An antibody Fv against an ArsR family regulator from Seleniivibrio

A tyrosine, followed by two aspartates in a short loop between helices, is the most distinctive residue of this site on an ArsR family transcriptional regulator from Seleniivibrio. The binder is an antibody Fv, numbered sequentially along each chain. All structures and outcomes here come from computation, and none from experiment.

Target: MTQLDSAVEIIKSIADRNRMRILLMLNKRPMCVCELDAVLGIALSTISAHLKQMRSAGVITSEKDGRWVIYRISDDTSIRTIVSSLSGQLYDDTQVVEDLKMIDGISREECAKK

Starting Fv: VH: QVQLKQSDAELVKPGASVKISCKASGYTFTDRAMHWVKQKPEQGLDWIGYIVPESGSTKYNEKFKDKVTLTADKSSSTASMHLNSLTSEDSAVYFCKRGKFFGNYWGQGTTLTVSS VL: DILMTQSHKFMSTSVGDRVSITCKASQDLNYNVAWYQQKPGRSPKVLIYSASLRYTGVPDRFTGSGSGTDFTLTISNVQSEDLTDYFCQQQFDPSLTFGVGTKLELK

At the start, the heavy chain holds the target's D92 and the following helix, from T94 to D104. The light chain meets target N27, K28, R80 and S84, as well as the tyrosine, Y91. Each design is built on and compared with the parent, the best design so far.

The first design is heavy-chain V52N/G99N. The valine, in CDR-H2, rests on target T94, and the CDR-H3 glycine makes a backbone hydrogen bond to D92. Computed binding goes up, and this design becomes the parent. Heavy-chain N52 hydrogen-bonds to target E98 and the T94 backbone, while heavy-chain N99 packs against and bonds to Y91 and D92. Small amides seem to suit this polar surface, though neither replacement can be credited alone.

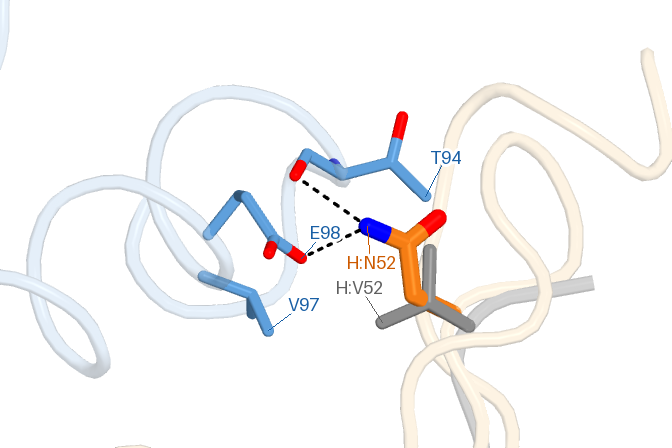
Heavy-chain V52N near target T94, V97 and E98, with the old side chain gray, the new one orange and target residues blue. Each close-up shows one of several predicted models, with close polar atoms joined by dashes; only those that persist from model to model count as bonds in the text.

Heavy-chain E54K reverses the charge of a CDR-H2 residue lying against target T94. Computed binding holds steady, and the parent stays. The lysine makes the same contact, so charge appears to matter little here.

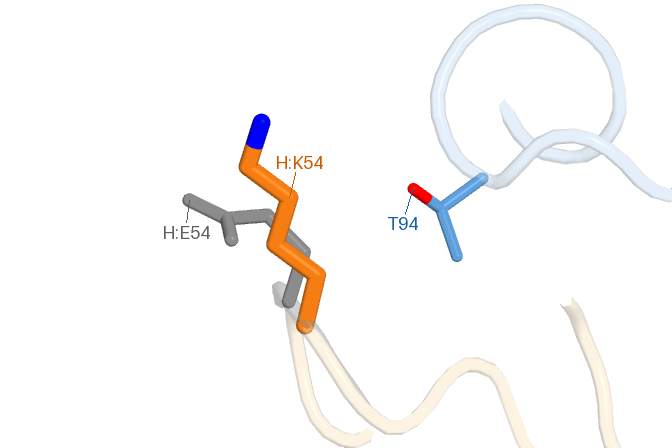
Heavy-chain E54K beside target T94.

Light-chain Q91R lengthens a CDR-L3 side chain that packs on target Y91. Computed binding goes down. The arginine still meets the ring, but heavy-chain S57 loses its hydrogen bond to target K101. The contacts offer no clear explanation.

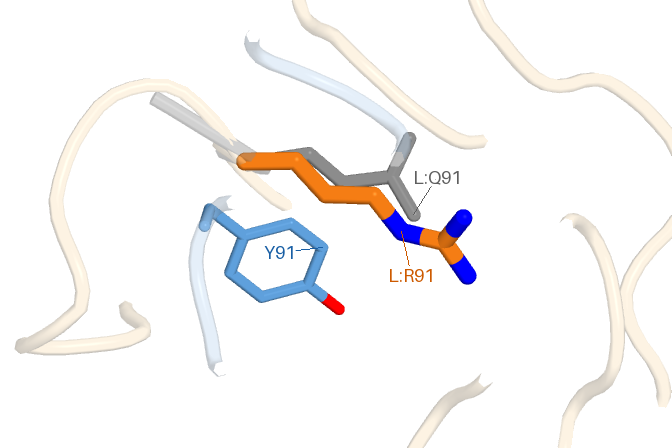
Light-chain Q91R beside target Y91.

Light-chain F92M/L96Y alters a phenylalanine resting on target N27 and a leucine that grazes Y91. The result is a steep drop in computed binding. The Fv can no longer be placed with confidence, so neither the new contacts nor the share of each replacement can be read.

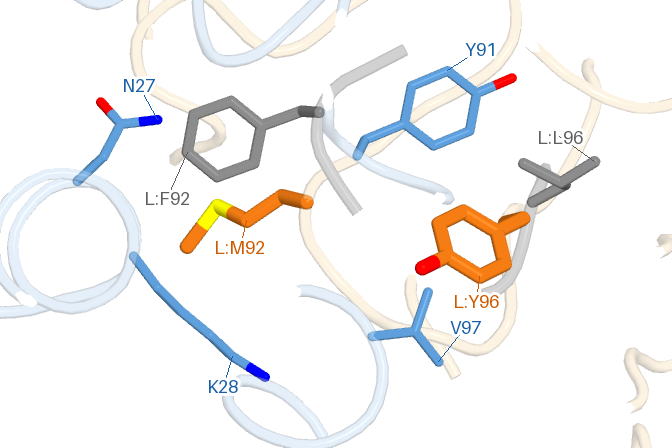
Light-chain F92M/L96Y with target N27, K28, Y91 and V97.

Heavy-chain F101N removes a CDR-H3 ring that lies across target S85, G88 and Q89. Computed binding goes up, making this the new parent. The asparagine keeps the contacts with G88 and Q89 and releases S85. A compact polar group probably fits this polar stretch of helix better than a hydrophobic ring.

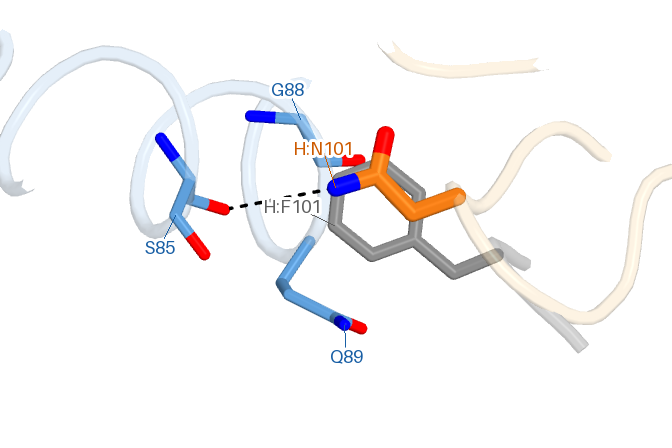
Heavy-chain F101N with target S85, G88 and Q89.

Light-chain F92Q also trades a ring for an amide, where the phenylalanine packs on target N27 and K28. Computed binding goes down sharply. The glutamine only brushes N27, S87, Y91 and L100. The ring likely supplies a broad packing surface that a slender, flexible side chain cannot match.

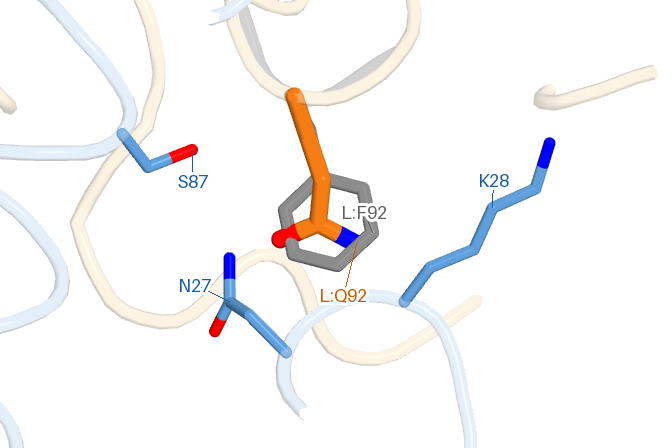
Light-chain F92Q with target N27, K28 and S87.

In light-chain N30F/D93Y, the CDR-L1 asparagine bonds to the backbone of target R80 and packs on R80 and S84, while the aspartate forms a salt bridge with K28. Computed binding goes down a long way. The phenylalanine meets target I73 instead, and the tyrosine merely rests on K28. Light-chain D28 and N32 also lose their bonds to R80 and S84, which suggests a wider disruption of the polar contacts.

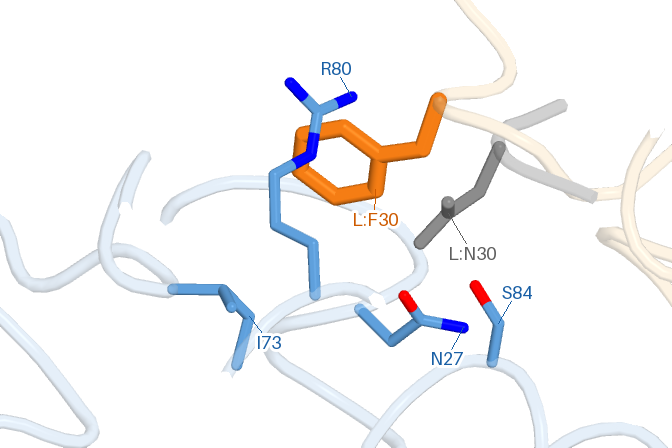
Light-chain N30F with target N27, I73, R80 and S84.

Heavy-chain N99F comes together with light-chain Y31F. The asparagine packs on target Y91 and D92, and the tyrosine on S84. Here computed binding goes down. Heavy-chain F99 keeps its contacts and adds G88, but light-chain F31 scarcely reaches T81 and S84. Heavy-chain R32 exchanges its bond to the target Q89 backbone for a salt bridge with D93. Either lost polar group could be responsible.

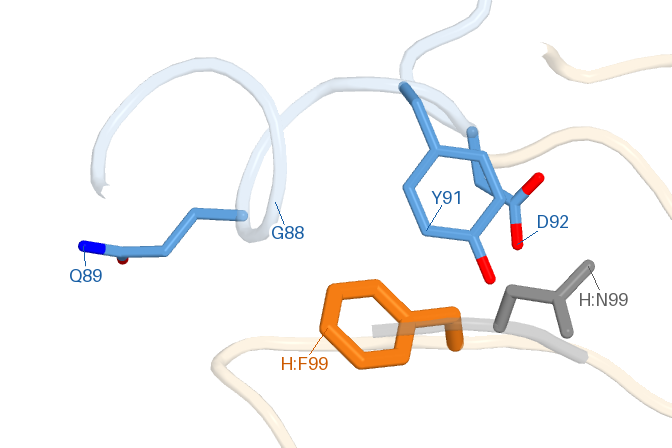
Heavy-chain N99F with target G88, Q89, Y91 and D92.

Light-chain D93F changes only the aspartate paired with target K28. Computed binding goes down steeply. The ring packs on the lysine but offers no countercharge, so the salt bridge is probably what counts. Its loss may also explain the result of light-chain N30F/D93Y.

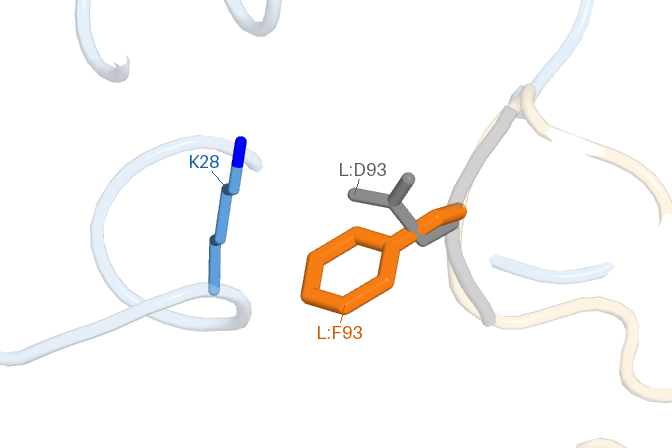
Light-chain D93F beside target K28.

Heavy-chain R98P, at the base of CDR-H3, replaces an arginine that only skims target D92. A large fall in computed binding follows, and no reliable binding position emerges. Proline restricts the backbone and lacks an amide hydrogen, so it may distort the loop.

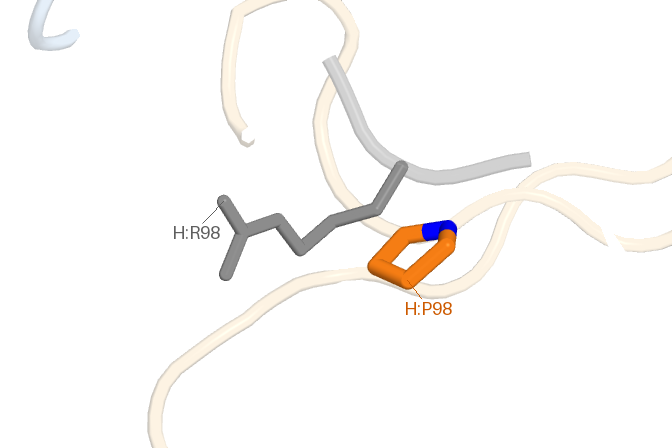
Heavy-chain R98P, laid onto the parent's pose, with no target residue near enough to draw.

Light-chain Y31L/D93R alters the tyrosine on target S84 and the aspartate opposite K28. Computed binding goes down by a wide margin. The leucine hardly meets the target, and the arginine, despite a new salt bridge to D104, puts positive charge beside K28. Repulsion is a plausible cause, though the leucine may contribute.

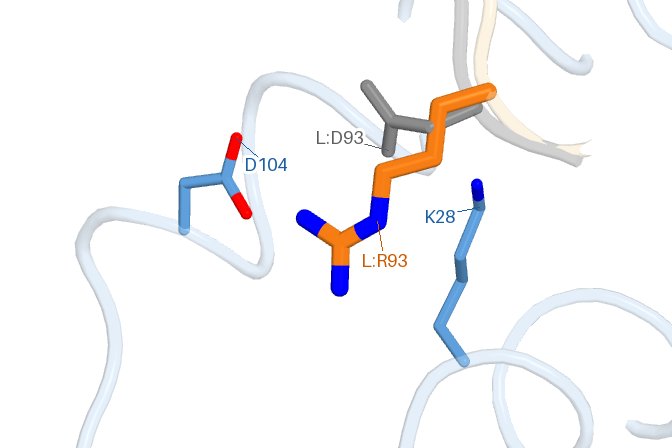
Light-chain D93R with target K28 and D104.

Heavy-chain N52F replaces the asparagine bonded to target E98 and the T94 backbone. Computed binding goes down markedly. The ring packs on target D93, T94 and V97, but the asparagine's hydrogen bonds vanish, as do those from the backbones of heavy-chain T30 and D31 to T94. Its bulk seems to push CDR-H1 away.

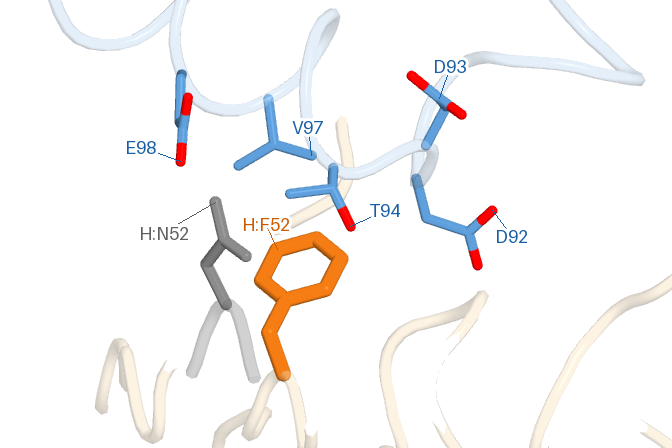
Heavy-chain N52F with target D92, D93, T94, V97 and E98.

Heavy-chain S55K lengthens a CDR-H2 serine in faint contact with target E98. Computed binding is about unchanged, and the parent is kept. The lysine packs on E98 without forming a salt bridge, while heavy-chain S57 loses its bond to K101; the effects may cancel.

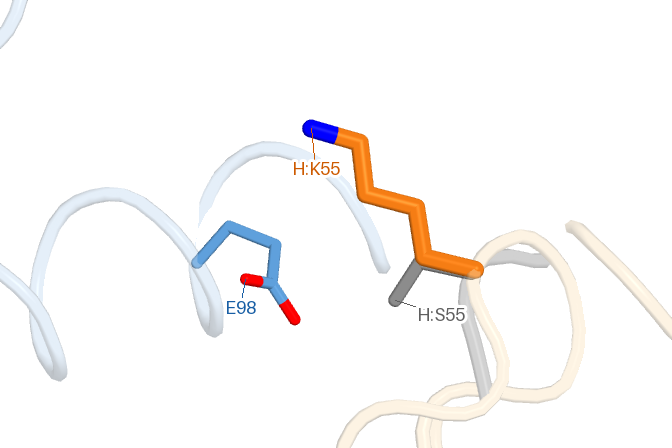
Heavy-chain S55K beside target E98.

In light-chain P94V/L96F, the proline nestles against target Y91, V97 and L100, and the leucine grazes Y91. Computed binding goes down heavily. The phenylalanine packs on Y91, but the valine makes only glancing contact, and light-chain N32 lets go of S84. Lost proline packing or crowding by the new ring could each account for this.

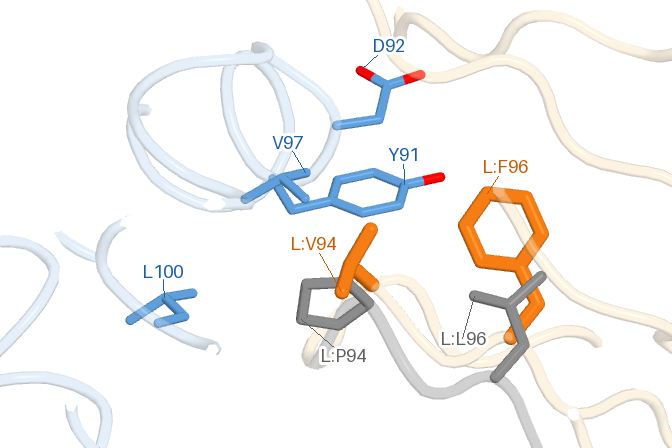
Light-chain P94V/L96F with target Y91, D92, V97 and L100.

Heavy-chain T58S is paired with light-chain N30D. The threonine's backbone bonds to target K101, and the asparagine bonds to the R80 backbone while packing on R80 and S84. There is a large drop in computed binding. The serine keeps its bond, whereas the aspartate swaps the asparagine's contacts for a salt bridge with R80. A carboxylate cannot donate a hydrogen bond to a backbone carbonyl, making it the likelier cause, though it is not tested alone.

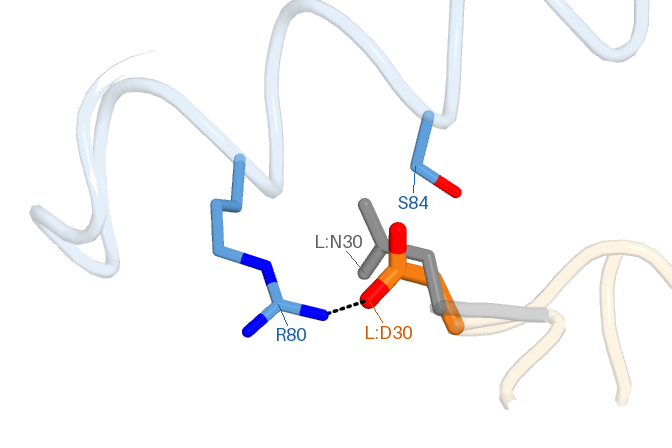
Light-chain N30D with target R80 and S84.

Heavy-chain K59N/N101H changes a lysine that forms a salt bridge with target D104 and the asparagine on G88 and Q89. Computed binding goes down. The histidine keeps that packing and adds a backbone bond to G88, but heavy-chain N59 finds no lasting partner. The missing salt bridge may outweigh the new bond.

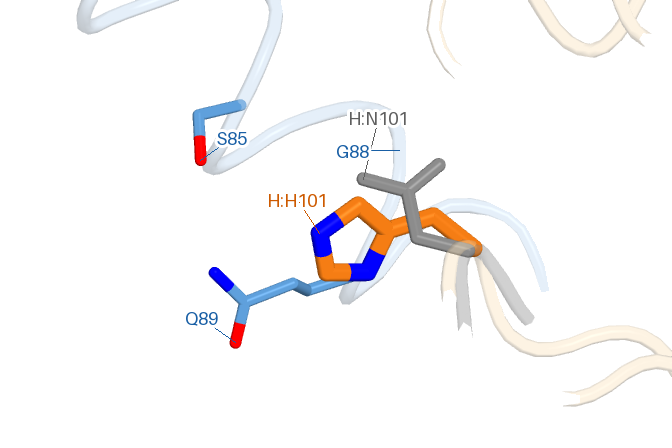
Heavy-chain N101H with target S85, G88 and Q89.

Heavy-chain R98L returns to the arginine at the fringe of target D92. Computed binding stays level, so the parent stands. The leucine is similarly remote, although neighboring CDR-H3 contacts shift around target S85 and G88. The charge appears dispensable, which supports a backbone explanation for the proline result.

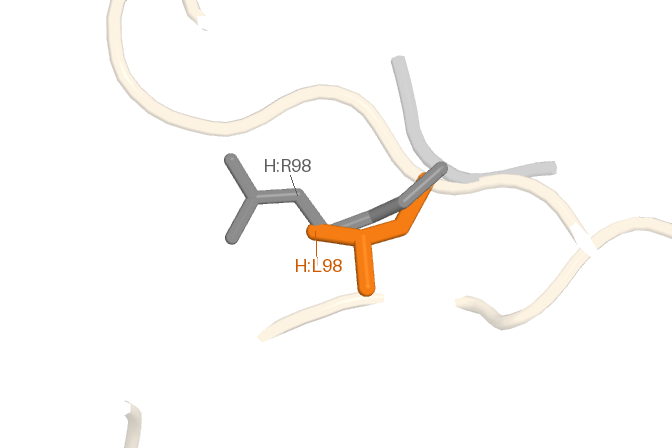
Heavy-chain R98L, with no target residue near enough to draw.

In heavy-chain R32E/P53I, the CDR-H1 arginine bonds to the target Q89 backbone and packs on D92, while the CDR-H2 proline lightly touches T94. Computed binding goes down greatly, and the Fv's placement becomes uncertain. Glutamate may be repelled by the target's acidic loop, or losing proline may reshape CDR-H2.

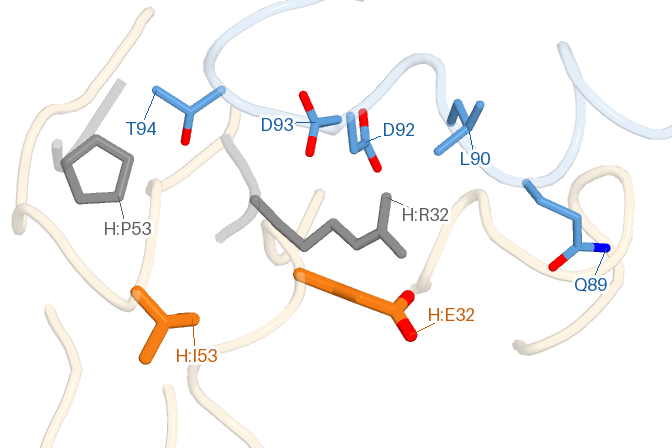
Heavy-chain R32E/P53I with target Q89, L90, D92, D93 and T94.

The best design overall is heavy-chain V52N/G99N/F101N with the original light chain. Its computed binding is far above that of the start, and its interface is predicted with confidence.

Final Fv: VH: QVQLKQSDAELVKPGASVKISCKASGYTFTDRAMHWVKQKPEQGLDWIGYINPESGSTKYNEKFKDKVTLTADKSSSTASMHLNSLTSEDSAVYFCKRNKNFGNYWGQGTTLTVSS VL: DILMTQSHKFMSTSVGDRVSITCKASQDLNYNVAWYQQKPGRSPKVLIYSASLRYTGVPDRFTGSGSGTDFTLTISNVQSEDLTDYFCQQQFDPSLTFGVGTKLELK

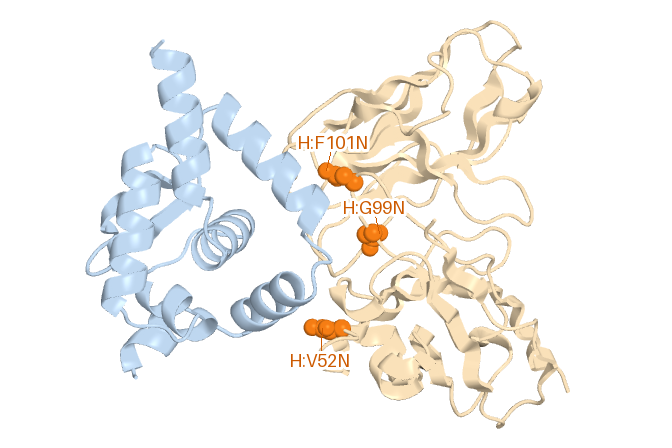
The final complex, with the target pale blue, the Fv pale orange and the side chains that differ from the start as orange spheres.

Against the target's surface from G88 to E98, the predictions favor small amides at heavy-chain positions 52, 99 and 101, with CDR-H1 close enough to bond to D92 and T94 through its backbone. On the light chain, they favor a ring at position 92 against target N27 and K28, and an aspartate at 93 to pair with K28. Less certainly, since these change only in pairs, they favor keeping light-chain N30 at target R80, Y31 at S84 and P94 on Y91, V97 and L100, along with heavy-chain R32 by D92 and K59 opposite D104.

Heavy-chain positions 54 and 55 tolerate lysine, and 98 tolerates leucine. The predictions disfavor a bulky ring at heavy-chain 52, proline at heavy-chain 98, arginine at light-chain 91, and giving up the negative charge that faces target K28.